The target is an SH3 domain-containing protein from bacteria: MKLVSGALARTTSGLNLRSEPRVTDGNIVAVLVKDALAWAVADPAGLWVKVRANGWTVDGKTLYFEADTRSGVKATVRQPAALVYEGEPDPGGWRRASLVGYVSTGYLTVVDGPA

The starting binder is an antibody Fv: VH: DVQLQESGPSLVKPSQTLSLTCSVTGDSISKGYSSWIRKFPGNRLEYMGYVDKNGNTYYNPSLKSRISITRDTSKNQYYLDLNSVTTEDTATYYCANKGLKYWGQGTLVTVSA VL: DIVLTQSPATLSVTPGNSVSLSCRASQSIDTFLHWYQQKSHESPRLLIKAASIRLSGIPSRFSGSGSGTDFTLSINSVETEDFGMYFCQQGIKPNLTFGGGTKLEIK

Folding the sequences together gives this model.
């Protein structure tokens, strides 16, 4: 399957999520763990693809795969202002959130194509 | 601003159903989680459960056979029903939302013959 | 159930002095511990979420620390308005539990 807009991809290593499609010291907004899932939100441009990683957070410092497990850390958040929150906190303080940014295409494997 | 207010009877007899209403203003209950908490004499707090934005519920296992939390989004109200009460259910009952940030004033319910 | 043990049960302090309140969990709850204040005849007030994040409008003299099983709420230079009950609460599992409370009172 090809890495195109709408595809679900999995990281093959720890992978920097960047605010711009280039490497600079100040543009890492988060670090995705190996095997993190992310949606391609546009077609790749050169070596870069824009992705969205969805999850849950309480403290804005860690994005988790599921609110109930507390295992399976999805991303370490470097720039908390990059989080986009969805809805209200649950009674435990968990809130759905997402990160959008650019990753290198060389560290992704396509898991599922666009619907 | 968000405000919550509990209402209902202050005295309930053993074996009856305790029924309370939480009236919410300043925000819609259809967007989040609507919780009930109680505080027993002696300052022990117990989380009772919630109903979420989709109408799904979570109940404390210690209450699961006796508790029902429901809502009416058109009135912006949600409800607690606690069946088969005993004197051990005497407590101050609170409604709360938004990660337990906003709480009602609390209402004391006494269970006594 | 995750048991939260607060100590001491009562803490007497002269205004202007600093105090620390302890909350210990029966198993790891990472940083998902919240602190509440409840004064007489009032509802609980959320002070600190996720062990260390002070809510907007909470005075800077309040701070929280800890992770895993051992948590502390610190009040630097206690003021007369700070007296009352303090509760910790775990948010890691849906069956939320509260600690037994610490009463902060004037010495």
């Amino acid at each position: 399957m090809k890495l195109v807009s709408g595809a679900l991809a999995r990281t093959t290593s720890g992978l920097n999520l960047r605010s711009e499609p280039r490497v600079t010291d100040g543009n890492i907004v988060a670090v995705l763990v190996k095997d993190a899932l992310a949606w391609a939100v546009a077609d790749p441009a050169g070596l870069w693809v824009k992705v969205r990683a969805n999850g849950w957070t309480v403290d804005g410092k860690t994005l988790y795969f599921e609110a109930d497990t507390r295992s399976g850390v999805k991303a370490t958040v470097r720039q908390p202002a990059a989080l986009v929150y969805e809805g209200e906190p649950d009674p435990g303080g968990w809130r759905r959130a997402s990160l959008v940014g650019y990753v290198s295409t060389g560290y992704l494997t396509v898991v599922d194509g666009p619907a | 601003d968000v405000q919550l207010q509990e209402s209902g009877p202050s005295l309930v007899k053993p074996s009856q159903t305790l029924s309370l209403t939480c009236s919410v203003t300043g925000d819609s209950i259809s967007k989040g989680y609507s919780s009930w908490i109680r505080k027993f004499p002696g300052n022990r707090l117990e989380y009772m459960g919630y109903v979420d934005k989709n109408g799904n519920t979570y109940y404390n296992p210690s209450l699961k056979s006796r508790i029902s939390i429901t809502r009416d989004t058109s009135k912006n109200q949600y409800y607690l029903d606690l069946n088969s009460v005993t004197t051990e259910d005497t407590a101050t009952y609170y409604c709360a939302n938004k990660g337990l940030k906003y709480w009602g004033q609390g209402t004391l319910v006494t269970v006594s013959a | 159930d995750i048991v939260l043990t607060q100590s001491p049960a009562t803490l007497s302090v002269t205004p202007g002095n600093s105090v620390s309140l302890s909350c210990r969990a029966s198993q790891s709850i990472d940083t998902f511990l919240h602190w509440y204040q409840q004064k007489s005849h009032e509802s609980p007030r959320l002070l600190i979420k996720a062990a260390s994040i002070r809510l907007s409008g909470i005075p800077s003299r309040f701070s929280g620390s800890g992770s895993g099983t051992d948590f502390t709420l610190s009040i630097n230079s206690v003021e007369t308005e700070d007296f009352g009950m303090y509760f910790c609460q775990q948010g890691i599992k849906p069956n939320l539990t509260f600690g037994g409370g610490t009463k902060l009172e004037i010495k």

The site is mostly loop, centred on the target's stretch from Glu88 to Trp94, with Val58, Asp59, Tyr64 and a helical Thr69 and Arg70 alongside. Target Pro91 packs against heavy Tyr33, Tyr47, Tyr50 and Leu100 and light Leu96, while heavy Lys98 forms a salt bridge with target Glu88.

Binder residues are marked heavy or light and numbered sequentially along each chain; unmarked residues are the target's. All structures and outcomes here come from a structural model and have not been checked by experiment. Each mutant is built on, and compared with, the best design so far, called the working design.

What does heavy Leu100Phe do in CDR-H3, where the leucine packs on Pro91? Predicted binding is weaker. Phenylalanine reaches the same proline and adds no new partner, so its rigid ring may simply fit this spot less well.

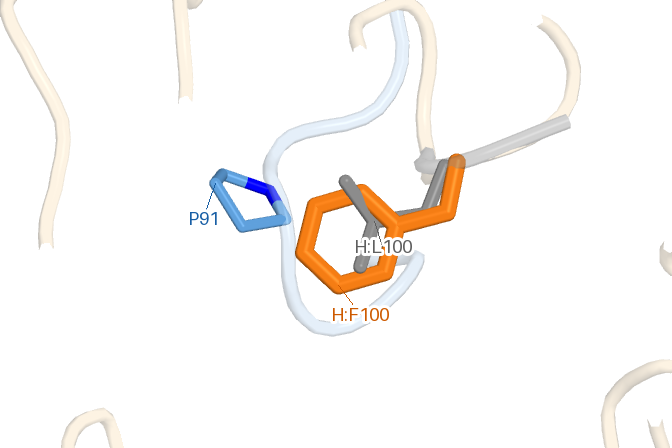
Heavy Leu100Phe beside Pro91, with the old side chain gray, the new one orange and target residues blue. These views use one predicted model apiece and draw its polar contacts as dashes; only those that persist from model to model count as bonds in the text.

How do heavy Tyr33Thr and light Gly91Arg fare together? The tyrosine covers Pro89, Asp90 and Pro91, and the glycine's backbone hydrogen-bonds to Arg70 and Trp94. The mutant is far less likely to bind, by the model, which cannot place it reliably. Lost aromatic packing, crowding by arginine, or both could be responsible.

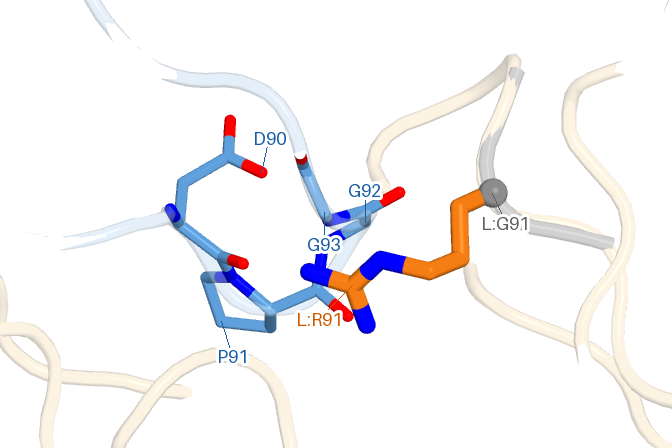
Light Gly91Arg, laid onto the earlier design's pose, with target Asp90, Pro91, Gly92 and Gly93.

What about heavy Tyr50Trp with light Lys93Thr, replacing a ring on Pro91 and a lysine that grazes Arg70? Predicted affinity is about the same. Tryptophan keeps the proline contact, and threonine has no lasting partner. Light Phe32 and Ile92 gain packing on Thr69 while light Gly91 loses its bond to Arg70, perhaps an even trade.

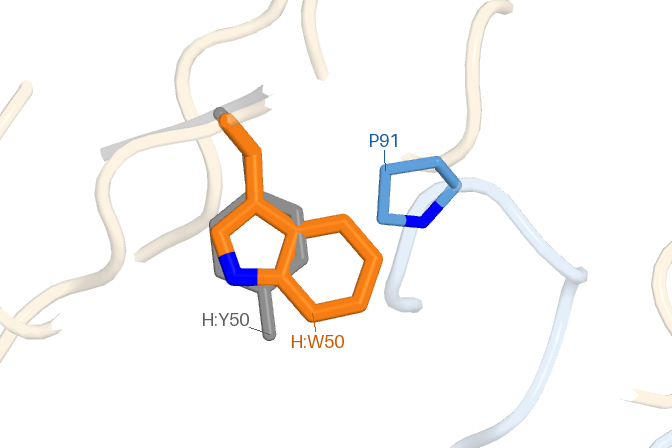
Heavy Tyr50Trp beside target Pro91.

What follows from heavy Lys53Tyr and light Ile53Gln? The lysine, in CDR-H2, has no stable contact, and the isoleucine, in CDR-L2, rests on Asp59. The modelled interface improves, and this becomes the working design. Glutamine keeps the packing and adds a hydrogen bond to the Asp59 backbone, plausibly suiting that polar spot, while tyrosine just brushes Arg96. Light Ile92 gains Thr69 and light Gly91 releases Arg70. Neither mutation can be credited alone.

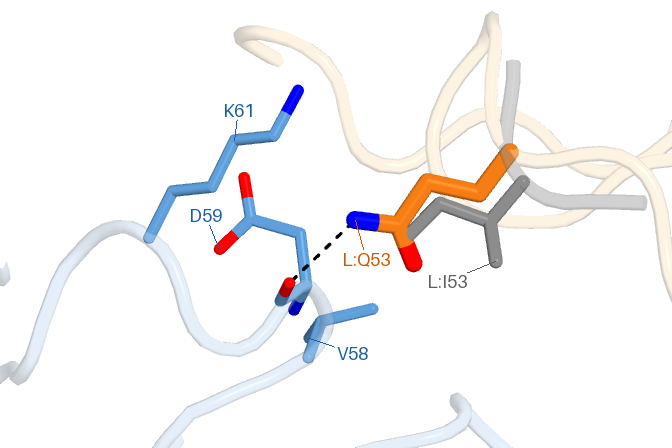
Light Ile53Gln with target Val58, Asp59 and Lys61.

Suppose two glycines change, through heavy Gly32Val and light Gly91Gln? The first skims Glu88, and the second bonds to Trp94 through its backbone. Predicted binding is much weaker, and no dependable pose emerges. Either new side chain might demand room or a backbone shape that its loop cannot supply.

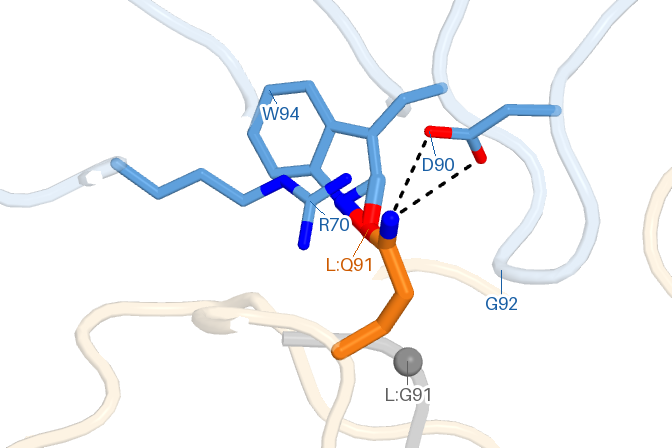
Light Gly91Gln with target Arg70, Asp90, Gly92 and Trp94.

And light Gly91Lys alone, at that same CDR-L3 contact with Trp94? This mutant is predicted to bind more weakly. Lysine forms a salt bridge with Asp90 and packs on Gly92, but the backbone bond to Trp94 disappears. In this setting, the charge pair apparently does not repay the disturbance.

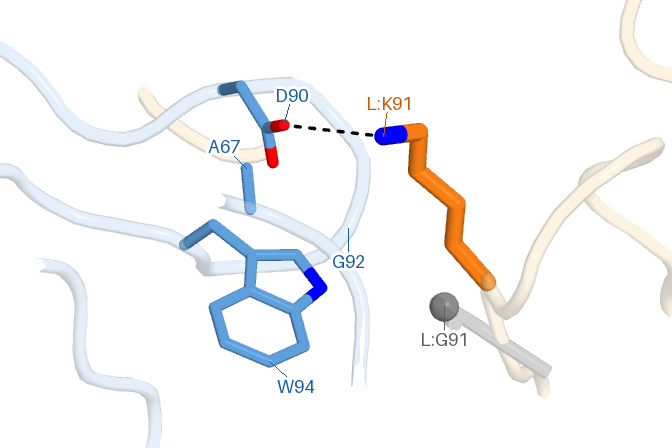
Light Gly91Lys with target Ala67, Asp90, Gly92 and Trp94.

What happens in CDR-H1 with heavy Asp27Phe and Tyr33Pro? The aspartate lies near the like-charged Glu88, and the tyrosine spans Pro89 to Pro91. Predicted affinity is lower. Phenylalanine finds no partner, and proline keeps Asp90 and Pro91 but misses Pro89. Losing the broad ring may outweigh both the charge relief and a new backbone bond from heavy Lys31 to Glu88.

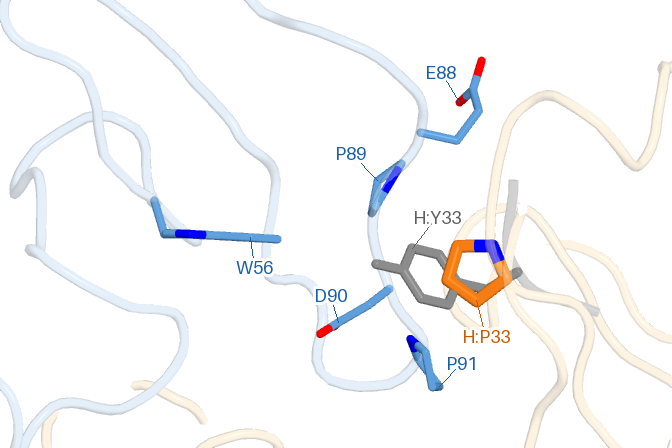
Heavy Tyr33Pro with target Trp56, Glu88, Pro89, Asp90 and Pro91.

Where do light Phe32Ser and Gly91Asn lead? The phenylalanine, in CDR-L1, touches Val58, Tyr64, Thr69 and Trp94, and the glycine also meets Trp94. The modelled interface deteriorates sharply, leaving the binder's position uncertain. Serine may offer too little to a largely hydrophobic patch, though asparagine could equally be the cause.

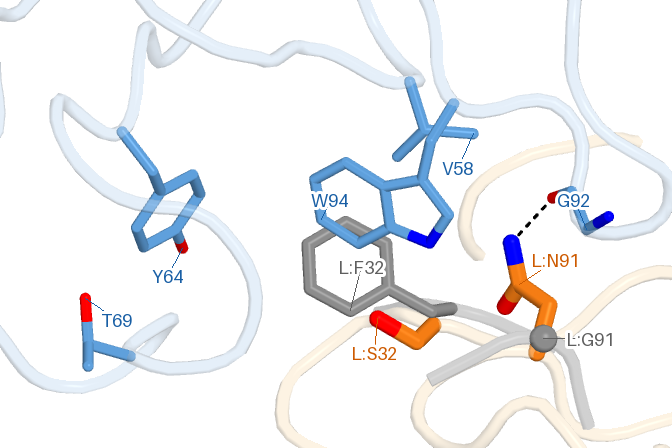
Light Phe32Ser and Gly91Asn with target Val58, Tyr64, Thr69, Gly92 and Trp94.

Do heavy Lys31Ala and light Lys49Phe matter, given that the lysines only graze Glu88 and Val58, respectively? The mutant is less likely to bind, by the model. Alanine still skims Glu88, and the framework phenylalanine brushes Val58 and Asp59. These contacts explain little, although removing two positive charges near an acidic surface may contribute.

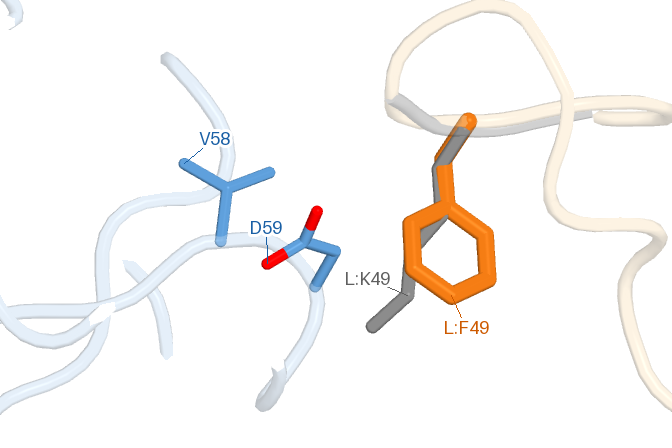
Light Lys49Phe with target Val58 and Asp59.

What comes of heavy Gly32Ser and Tyr50Arg, one at the edge of Glu88 and the other against Pro91? Predicted binding weakens. Serine makes no lasting contact, and although arginine still packs on Pro91, the binder shifts and light Ile92 leaves Thr69. A flexible, charged side chain may seat the proline less well than an aromatic face.

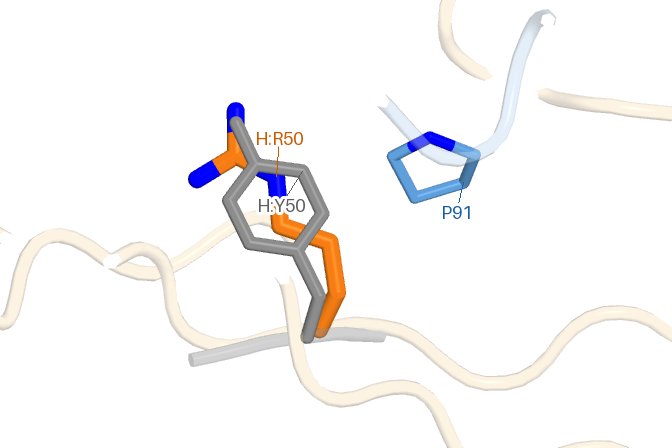
Heavy Tyr50Arg beside target Pro91.

How does the model take light Gln53Lys with Gly91Tyr, which alter residues hydrogen-bonded to Asp59 and Trp94? Predicted affinity is far lower, with no trustworthy pose. Tyrosine may be too bulky so close to the target's loop, and lysine may forfeit glutamine's bond.

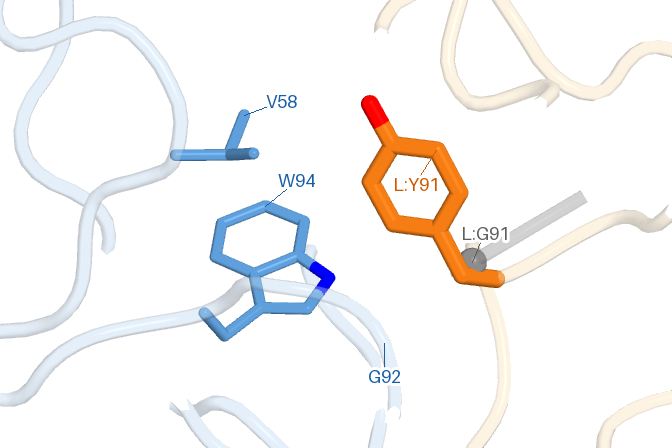
Light Gly91Tyr with target Val58, Gly92 and Trp94.

What if heavy Lys31Arg replaces the lysine that skims Glu88? Predicted binding is essentially unchanged, and the working design stays. Arginine touches Glu88 just as faintly, as might be expected of a charge-preserving swap at the rim.

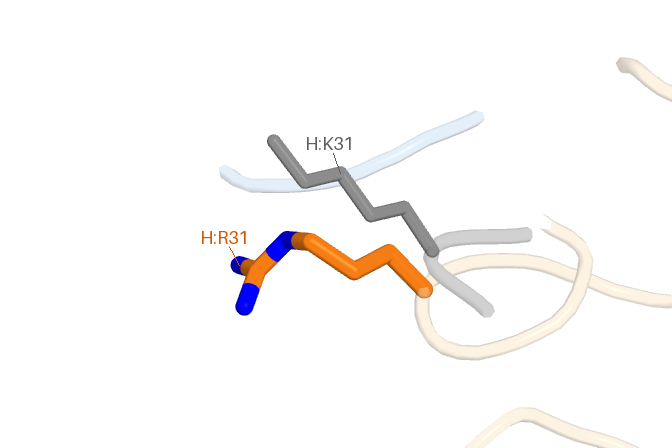
Heavy Lys31Arg, with no target residue close enough to be drawn.

What does light Phe32Val do to the packing on Val58, Tyr64, Thr69 and Trp94? The mutant is predicted to bind more tightly and becomes the working design. Valine keeps only Val58 and Trp94, but light Ala50 now packs on Val58 too. A compact hydrophobic side chain probably lets the neighbouring loop settle closer.

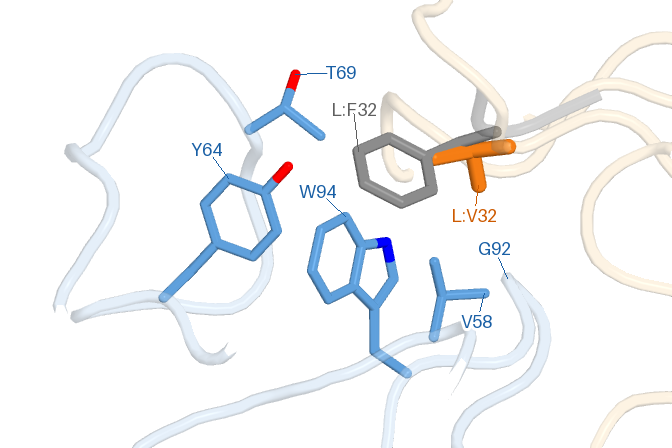
Light Phe32Val with target Val58, Tyr64, Thr69, Gly92 and Trp94.

How do light Gln53Arg and Gly91Tyr behave on this background, again at the bonds to Asp59 and Trp94? Predicted binding is much weaker. Arginine packs on Asp59 without the hydrogen bond and approaches the like-charged Lys61, while tyrosine presses on Gly92 and Trp94. Heavy Gly99 gains a backbone bond to Asp90, but packing is lost from heavy Lys98 on Glu88, heavy Leu100 on Pro91 and light Val32 on Val58. The ring may be wedging the surfaces apart.

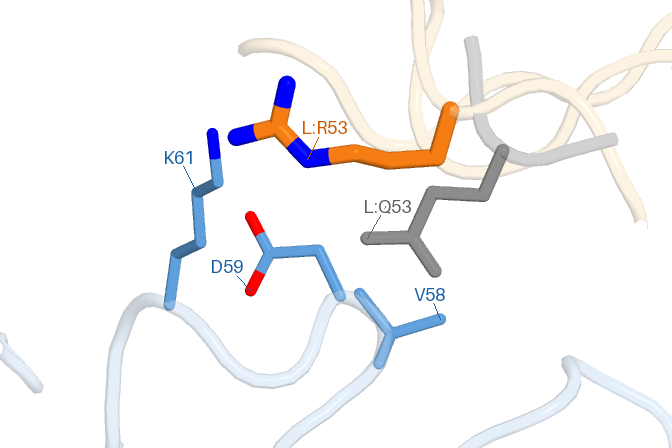
Light Gln53Arg with target Val58, Asp59 and Lys61.

What about light Gly91Lys together with Lys93Gly, where the glycine bonds to Trp94 and the lysine has no stable partner? Predicted affinity is higher, and both mutations enter the working design. Light Lys91 forms a salt bridge with Asp90, packs on it and Gly92, and this time keeps the Trp94 bond. Light Gly93 bonds to Asp68 through its backbone, light His34 packs on Gly92, and light Gln89 bonds to the Pro91 backbone. The new glycine may give the loop freedom to seat the lysine, though light Val32 was also absent from the earlier attempt.

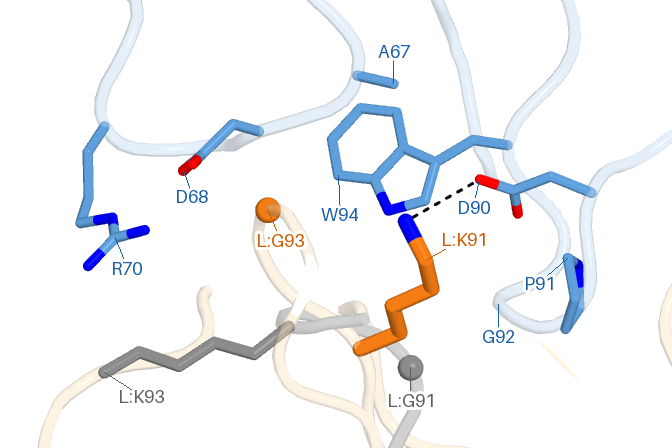
Light Gly91Lys and Lys93Gly with target Ala67, Asp68, Arg70, Asp90, Pro91, Gly92 and Trp94.

What is the effect of light Asp30Glu and Leu96Phe? The aspartate hydrogen-bonds to Tyr64 and packs on Thr69, and the leucine lies against Pro91. The modelled interface deteriorates greatly. Glutamate keeps Tyr64 but loses Thr69, and phenylalanine still meets Pro91. The newly gained contacts of light His34 and Gln89 vanish, suggesting that added bulk displaces the target's loop.

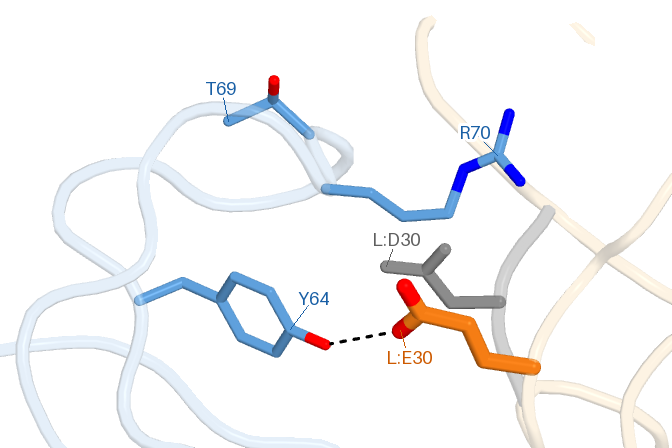
Light Asp30Glu with target Tyr64, Thr69 and Arg70.

How do heavy Gly32Asn and Tyr53Ser fare, at residues that only brush Glu88 and Arg96? Predicted affinity holds about level, so neither is kept. Asparagine packs on Glu88, serine loses touch with the target, and heavy Gly99 gains a backbone bond to Asp90. That the tyrosine can go hints that light Gln53 mattered more when they arrived together.

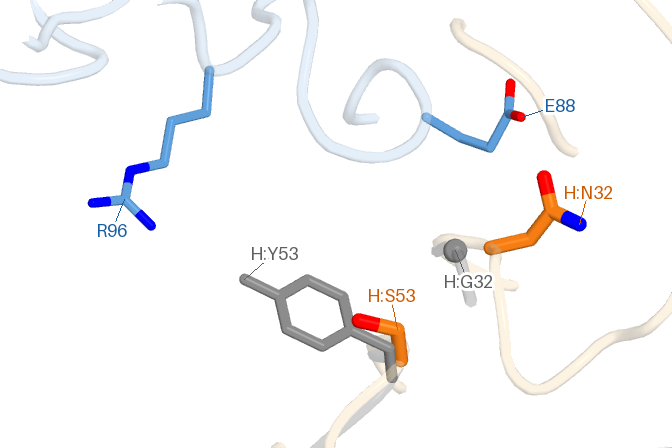
Heavy Gly32Asn and Tyr53Ser with target Glu88 and Arg96.

What happens when light Thr31Gly removes a side chain at a hydrogen bond to Asp59? The mutant is about as likely to bind, by the model, and the threonine stays. Glycine makes no lasting contact, so the bond seems to be worth little, perhaps because water can replace it.

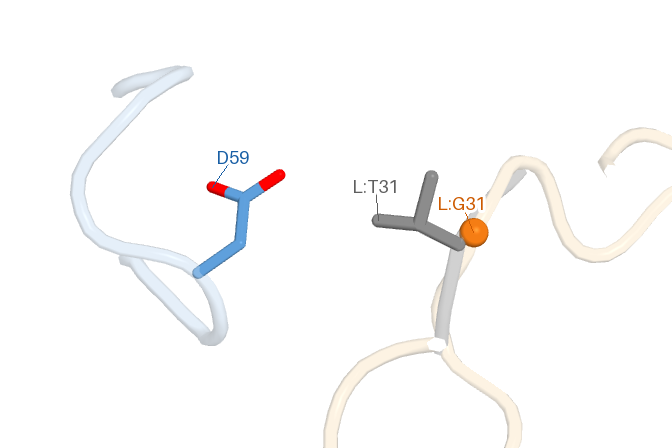
Light Thr31Gly beside target Asp59.

The best design overall carries heavy Lys53Tyr and light Phe32Val, Ile53Gln, Gly91Lys and Lys93Gly. It has a confidently modelled interface and is predicted to bind far more tightly than the starting antibody: VH: DVQLQESGPSLVKPSQTLSLTCSVTGDSISKGYSSWIRKFPGNRLEYMGYVDYNGNTYYNPSLKSRISITRDTSKNQYYLDLNSVTTEDTATYYCANKGLKYWGQGTLVTVSA VL: DIVLTQSPATLSVTPGNSVSLSCRASQSIDTVLHWYQQKSHESPRLLIKAASQRLSGIPSRFSGSGSGTDFTLSINSVETEDFGMYFCQQKIGPNLTFGGGTKLEIK

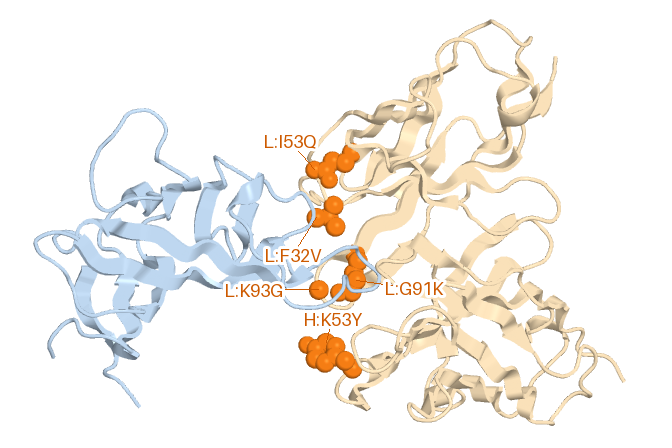
The final complex, with the target pale blue, the binder pale orange and side chains that differ from the start as orange spheres.

The predictions favor a snug cradle for target Pro91, with aromatic rings at heavy 33 and 50 and leucines at heavy 100 and light 96. Target Val58 and Trp94 suit a compact hydrophobic residue, valine, at light 32. Around them, the model favors polar partners: heavy Lys98 for Glu88, light Gln53 for the Asp59 backbone, light Asp30 for Tyr64, and light His34 and Gln89 for the backbone of Gly92 and Pro91. Lysine at light 91 pairs with Asp90, but is favored only in the company of light Gly93 and Val32.

The predictions argue against phenylalanine in place of the cradle's leucines, tyrosine at light 91 and positive charge at light 53 near target Lys61, though most of these were seen only in paired mutations. Rim positions such as heavy 31, heavy 53 and light 31 appear more forgiving, and how well the central loop is seated seems to matter more than any added contact.